An SH2-type binding site poses a mixed chemical problem: an arginine and a serine-rich loop lie beside exposed hydrophobic side chains and the edge of a strand. A binder has to replace the water around the polar groups while fitting the greasy surface next door. Here the target is SH2 domain-containing protein 3C from Percomorphaceae, possibly only part of the full protein, and the binder is a nanobody. Nothing is measured in a lab: structures and outcomes alike are computed predictions.

Target sequence: MTFKFSKDKFWLEPPSENLKKQLDDELRLSGTNLKSHAWYHGPVPWEVAESLVVNHGEFLIRDSRSNHGDFVLTCHWQQKTLHFLIRRTVLQSSETYTRVQYSLEEEAFDSLPALVHFYVGSKAALTQWSGAQIHRPINRTLPLSYLDTAFGTIIGTPSSHGDSLCGQLRMCHRSPASIHKGADLNRDQDETPQAAAGESFLSTPYNIYNLDF

Starting nanobody: QVQLQQSGGGLVQAGGSLRLSCAASGRGYSIDVTGWFRQAPGKEREFVGGIDWKDGSITYADSVRGRFTISRDDAKATVYLQMNSLKPEDTAVYYCATVATKSSDDDKYLYTIWGQGTQVTVSS

Folding the sequences together gives this model.
């Protein structure tokens, strides 16, 4: 069942300030924590993601439901919505140390934030076949803690058995130029100042997911 | 879930011909594009030619246009590379690659699958 905004019912009261605080707490986490990046939407299904990325160059990152531990970059490019698998590969694992890489076909990165920073900054094509680029993130408006409950998928621990297509390819050896520190585009954070939207009783912009409360 | 099995290749004299095959198998996926690539020793992998399964359009690299022909068999989910008028500089490992869409109720994404590669050696 899909429910939209209604003035004469539940939506005359703003949603719990608790949800707003939970989102803010997540976004204040260290930039090395994926949860601190508002373009990460967690378990949001592909159909919902398609409704969110509607203008040319918009994108988000979500979980892959069929490939646990992997992610999907959903973007809109040239009137189409495209979904690109990002594989997580464990390169090295010990009792005290795990090194992982995230690869989209052409390049590999030490983190999803580094991957996003590289492609947004360079405007490089995500794949040679599509020519697609990412320009503008679509930021989540609900905390991941709530999205995990609403959509029912929890990201497993990073330590997974590596089975990588790119393990032997040159692309897996390549360090992205943007990986070398301080490259935290989400700390620049003015990409979508949604929090300034404040208090509208007549609309619920934070419910971009079309969820029933 | 999609796997590619290549066949064909081998040793042939200059001016000769070979036919390579790339057969796709698996379920839960649809094929969007299949391409042929080659990599000679000490060189980077280069595009040879490709076919779009939706509209059937075919593209060739300039270095092989007129000598190589791509075709497909929809019933076998197989793409062929017919290589004619082979030259020693065509010597390489040839790979097919397929861009596929994972298409299920739970997930949707594009990804590329590579064949295992086959050696083509053109002697003169």
């Amino acid at each position: 069942m899909t429910f939209k905004f209604s003035k004469d019912k539940f939506w005359l009261e703003p949603p719990s300030e608790n949800l707003k605080k939970q989102l803010d707490d997540e976004l204040r986490l260290s930039g090395t924590n994926l949860k601190s990046h508002a373009w990460y939407h967690g378990p949001v299904p592909w159909e919902v993601a398609e409704s969110l990325v509607v203008n040319h160059g918009e994108f988000l990152i979500r979980d892959s439901r069929s490939n646990h531990g992997d992610f999907v970059l959903t973007c809109h490019w040239q009137q189409k919505t495209l979904h690109f698998l990002i594989r997580r590969t464990v390169l090295q694992s010990s009792e005290t140390y795990t090194r992982v890489q995230y690869s989209l076909e052409e390049e590999a990165f030490d983190s999803l934030p580094a991957l996003v920073h590289f492609y947004v900054g360079s405007k490089a094509a995500l794949t040679q076949w599509s020519g697609a680029q990412i320009h503008r993130p679509i930021n989540r408006t609900l905390p991941l803690s709530y999205l995990d409950t609403a959509f029912g998928t929890i990201i497993g621990t990073p330590s997974s058995h590596g089975d990588s297509l790119c393990g032997q390819l040159r692309m897996c050896h390549r360090s992205p130029a943007s990986i070398h520190k301080g490259a935290d585009l989400n700390r620049d954070q003015d990409e979508t100042p949604q929090a300034a939207a404040g208090e509208s009783f007549l609309s619920t912009p934070y419910n971009i997911y079309n969820l029933d409360f | 879930q999609v796997q590619l099995q290549q066949s064909g290749g081998g040793l042939v004299q200059a001016g000769g011909s070979l036919r390579l095959s790339c057969a796709a198998s698996g379920r839960g996926y649809s094929i969007d594009v299949t391409g042929w690539f080659r990599q000679a020793p000490g060189k980077e992998r280069e595009f040879v030619g490709g076919i779009d399964w939706k509209d059937g359009s075919i593209t060739y690299a300039d270095s092989v246009r007129g000598r190589f022909t791509i075709s497909r068999d929809d019933a076998k989910a197989t793409v062929y590379l017919q290589m004619n008028s082979l030259k020693p500089e065509d010597t390489a490992v040839y790979y097919c690659a397929t861009v596929a869409t994972k298409s299920s109720d739970d997930d949707k994404y594009l990804y590329t699958i590579w064949g295992q590669g086959t050696q083509v050696t053109v002697s003169s």

Numbering runs sequentially along each chain, with no antibody scheme. At the start, the nanobody meets the target through CDR3, using V99, D107 through L110, and T112.

## Position 103, tyrosine

For the variant with S to Y at position 103, predicted affinity declines. This CDR3 serine has no consistent partner on the target, yet with tyrosine the nanobody cannot be placed with confidence. The contacts do not explain the loss. The starting sequence remains the working design.

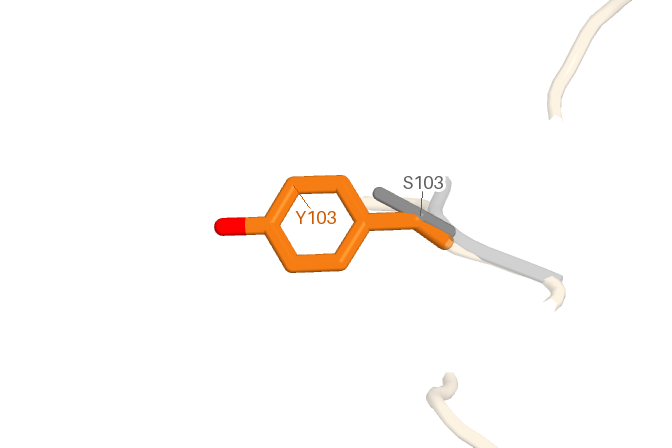
S to Y at position 103 is laid onto the earlier pose, old side chain gray and new orange, with no target residue (blue in other close-ups) near enough to draw. Dashes in these pictures mark polar contacts in a single prediction; a bond that most other predictions lack is treated as absent in the text.

## Position 107, asparagine

With D to N at position 107, modelled engagement with the target fades sharply. The aspartate forms a salt bridge with target R62 and nestles into the adjacent loop, hydrogen bonding to S64, S66 and the backbone of R65 and S66. Asparagine has nearly the same shape but yields no reliable pose, which suggests that the charge matters. D107 stays.

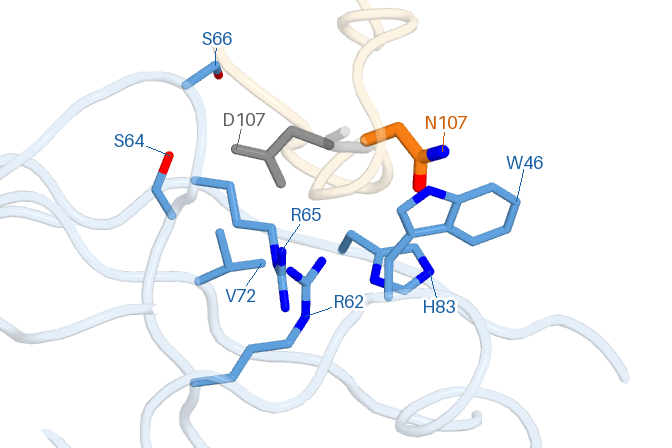
D to N at position 107 is overlaid on the earlier pose among target R62, S64, R65 and S66.

## Position 104, isoleucine

The predicted effect of S to I at position 104 is detrimental. The serine only grazes target W46, and the variant has no trustworthy pose to inspect. A branched, greasy side chain may disturb this polar stretch of CDR3, but that is conjecture. Serine is kept.

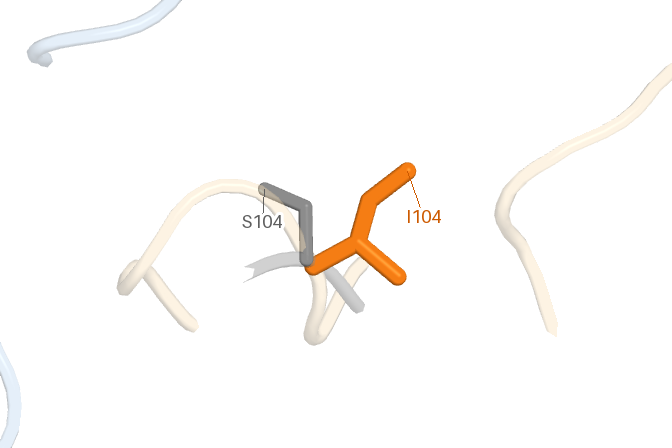
S to I at position 104 is shown on the earlier pose, with no target residue close enough to draw.

## Positions 107, 108 and 112

This variant combines D to T at position 107, K to R at position 108 and T to I at position 112, and its computed affinity drops steeply. Besides the aspartate's network, the working design has K108 lying against target W46 and H83 and pairing with E50, and T112 hydrogen bonding to target E105. No dependable pose survives. Losing the aspartate could be enough, so the other edits cannot be judged separately. None is carried forward.

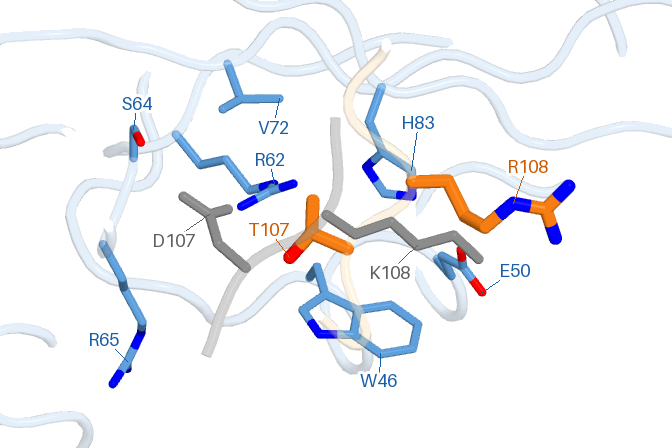
D to T at position 107 and K to R at position 108 are laid onto the earlier pose near target W46, E50, R62 and H83.

## Position 110, glutamine

With L to Q at position 110, engagement is predicted to strengthen. Leucine rests against target L82 while its main chain pairs with the backbone of target H83 and L85. Glutamine keeps that pairing and gives up the L82 contact, and the pose shifts. Backbone pairing may be the main job here, though no new contact accounts for the gain. Q110 enters the working design.

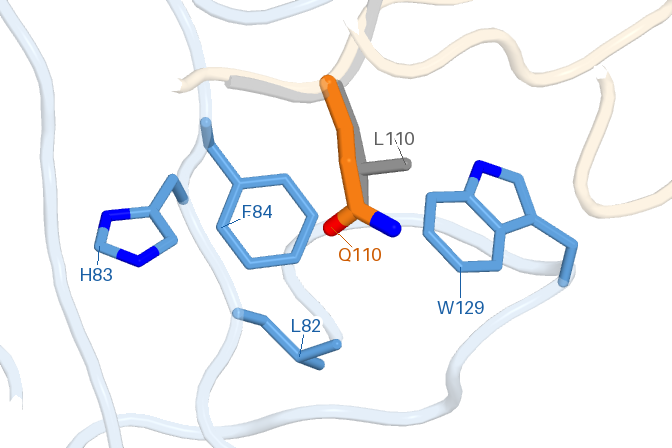
L to Q at position 110 is shown beside target L82, H83, F84 and W129.

## Position 110, phenylalanine

The modelled effect of Q to F at position 110 is unfavorable. The ring presses on target L82, H83 and W129, but the pose shifts, the backbone bond to target L85 goes, and binder Y109 no longer leans on target N67. The added hydrophobic contact seems not to repay the disturbed strand pairing. Glutamine stays.

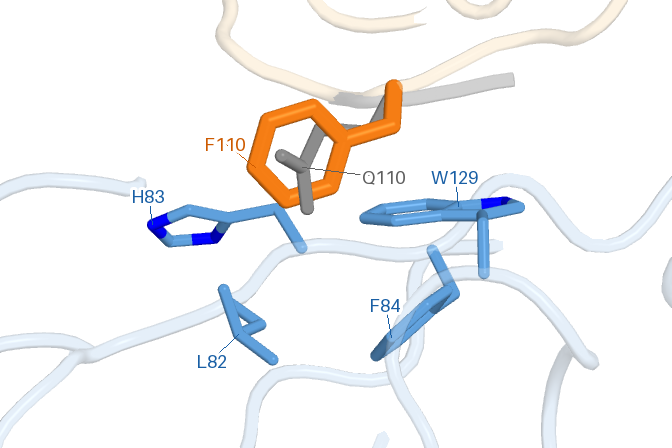
Q to F at position 110 appears with target L82, H83, F84 and W129.

## Position 107, valine

For the variant with D to V at position 107, expected affinity falls a long way. Valine's side chain can neither pair with target R62 nor accept hydrogen bonds from the serine loop, which probably explains why no convincing complex emerges. The working design is unchanged.

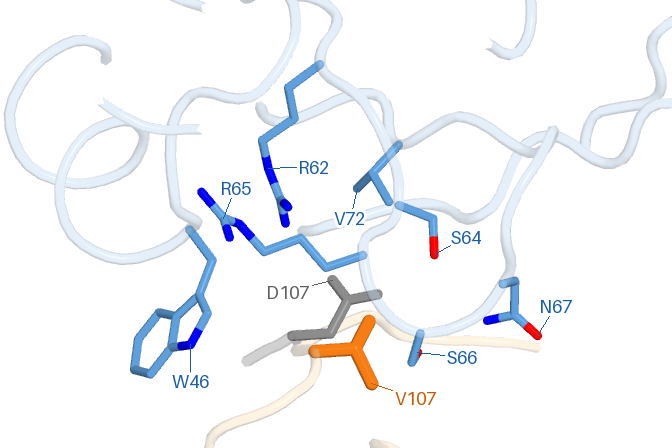
D to V at position 107 is overlaid on the earlier pose beside target R62 and the loop from S64 to N67.

## Position 106, glutamate

With D to E at position 106, predicted engagement remains about steady. Aspartate only brushes target W46 and R65, and glutamate does likewise while just reaching S66. An acid on the rim apparently has room for an extra methylene but little use for it. The edit is not kept.

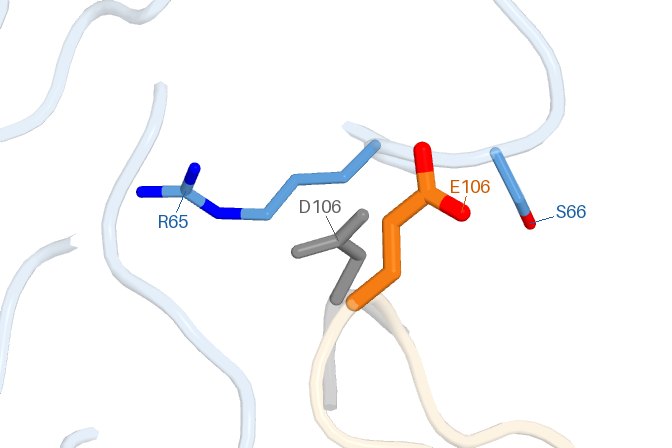
D to E at position 106 is drawn near target R65 and S66.

## Position 104, aspartate

The computed effect of S to D at position 104 is roughly neutral. In the current working design, this residue hydrogen bonds to target W46 through its own backbone, and aspartate preserves that bond, which may be why it is tolerated. The pose shifts and binder Y109 loses its packing against target N67, at no evident net cost. Serine remains.

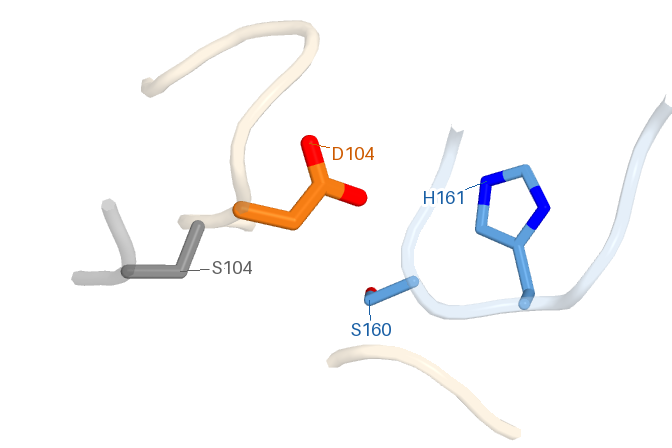
S to D at position 104 is shown with target S160 and H161.

## Positions 105, 107 and 110

For the variant with D to K at position 105, D to S at position 107 and Q to E at position 110, predicted affinity declines severely. Beforehand, D105 skims target W46 and E47, D107 holds target R62, and Q110 pairs with the target strand. Afterward the nanobody has no credible placement. The missing D107 is the likeliest cause, although the other charge changes may contribute. All are dropped.

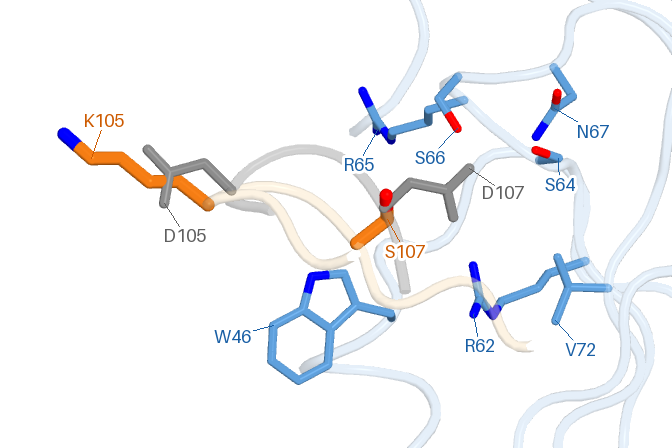
D to S at position 107 and D to K at position 105 are laid onto the earlier pose near target W46, R62, R65 and S66.

## Position 109, histidine

With Y to H at position 109, modelled engagement weakens. Tyrosine covers target V72, H83 and L85 and both touches and hydrogen bonds to N67. Histidine keeps the patch but loses N67, presumably for lack of reach. As the pose shifts, binder D107 loses its packing against target S64, and new contacts from framework F37 and F47 to target W129 do not make up the difference. Tyrosine is retained.

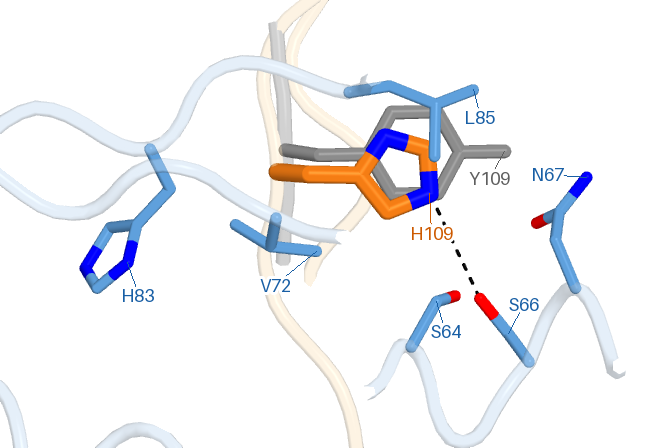
Y to H at position 109 is shown among target N67, V72, H83 and L85.

## Position 99, asparagine

The predicted effect of V to N at position 99 is detrimental. Both residues lie against target W129, though an amide is probably a poorer partner for the indole. The pose also shifts. Binder D105 gains a hydrogen bond to target S66 as D107 loses its own, and D107 picks up target V72 and a backbone bond to R62. Meanwhile, the bond from binder S104 to target W46 and the salt bridge from binder K108 to target E50 both disappear. Valine stays.

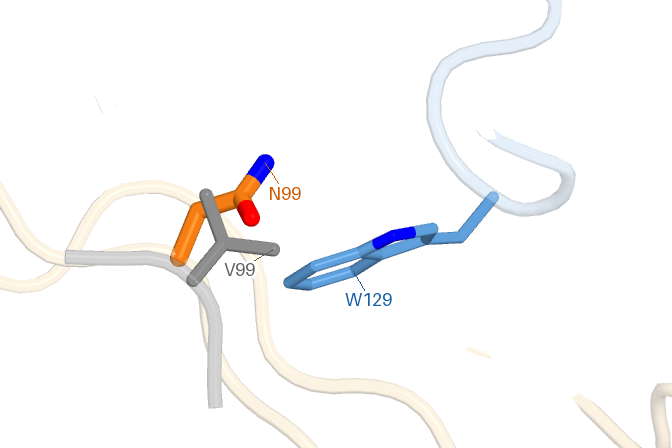
V to N at position 99 is drawn against target W129.

## Position 109, threonine

For the variant with Y to T at position 109, computed affinity declines. The nanobody adopts a different pose, with threonine touching target V72, H83, F84 and L85. As with histidine, target N67 is lost, suggesting that a smaller residue cannot span both strand and loop. The working design keeps tyrosine.

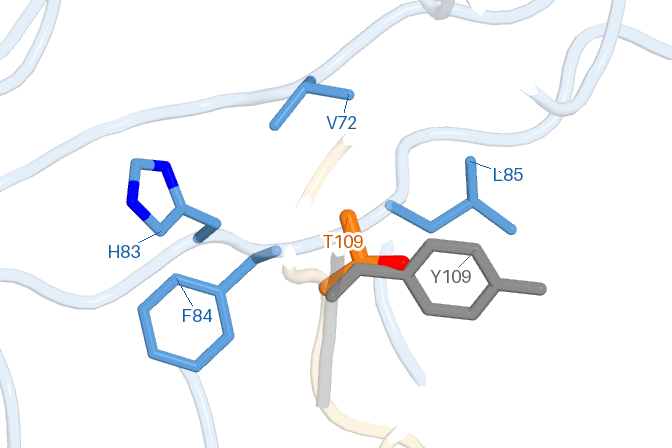
Y to T at position 109 is shown with target V72, H83, F84 and L85, the old binder laid onto the new pose.

## Position 102, tyrosine

With K to Y at position 102, engagement is expected to intensify. Lysine hardly reaches target S66, whereas tyrosine settles against it. In the shifted pose, binder Y109 gains a hydrogen bond to that serine while giving up its packing against target N67. The flat ring may brace the target loop better than a flexible lysine does. Y102 joins the working design.

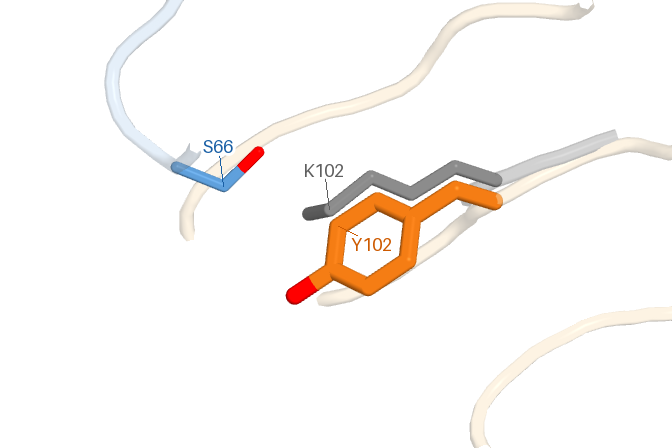
K to Y at position 102 appears beside target S66, with the old binder laid onto the new pose.

## Positions 30, 109 and 113

Together, S to R at position 30, Y to W at position 109 and I to Y at position 113 have a favorable predicted effect. Neither position 30, in CDR1, nor position 113 has a lasting target contact before or after. Tryptophan keeps the hydrogen bond to target S66 and the cover over V72, H83 and L85, and trades the N67 hydrogen bond for packing. Nearby, binder Y111 now rests on target L85 and R87, and binder T112 adds a backbone bond to target E105. The larger ring is a plausible cause, but no variant isolates it. All three edits are kept.

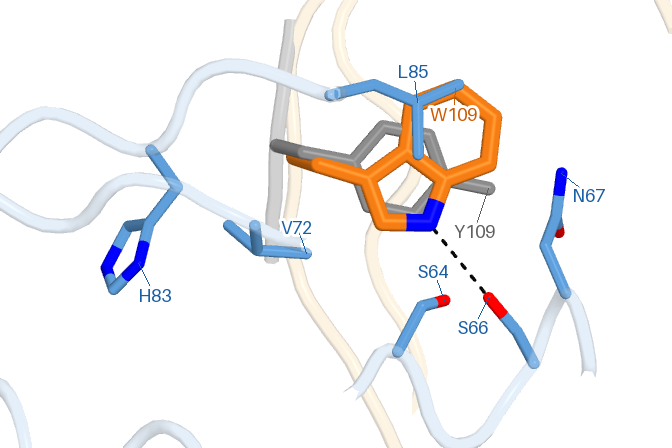
Y to W at position 109 is shown with target S66, N67, V72, H83 and L85, the old binder laid onto the new pose.

## The final design and its interface

The best design overall carries R30, Y102, W109, Q110 and Y113. It is predicted to bind far better than the start, with a confidently modelled interface.

Final nanobody: QVQLQQSGGGLVQAGGSLRLSCAASGRGYRIDVTGWFRQAPGKEREFVGGIDWKDGSITYADSVRGRFTISRDDAKATVYLQMNSLKPEDTAVYYCATVATYSSDDDKWQYTYWGQGTQVTVSS

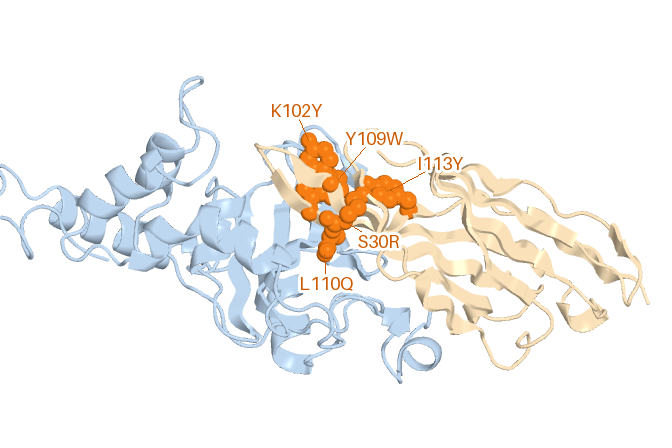
The whole final complex shows the target in pale blue and the binder in pale orange, with side chains that differ from the start as orange spheres.

Above all, the predictions favor aspartate at binder position 107, facing target R62 and the S64 to S66 loop. They also favor a large aromatic at 109 that spans strand and loop, tyrosine at 102 against target S66, and valine over asparagine at 99 against target W129. At 110 they prefer glutamine, with its backbone paired to target H83 and L85.

Around this core, the modelled interface uses salt bridges from binder K108 to target E50 and from framework R45 to target E106. Binder Y111 covers target L85 and R87, T112 bonds to target E105, and the backbone of S104 and D105 holds target W46, though these contributions are not separately tested.

The predictions argue against removing the charge at 107, shrinking 109, or putting phenylalanine at 110. They also disfavor tyrosine at 103 and isoleucine at 104, so a CDR3 side chain with little target contact is not necessarily free to change.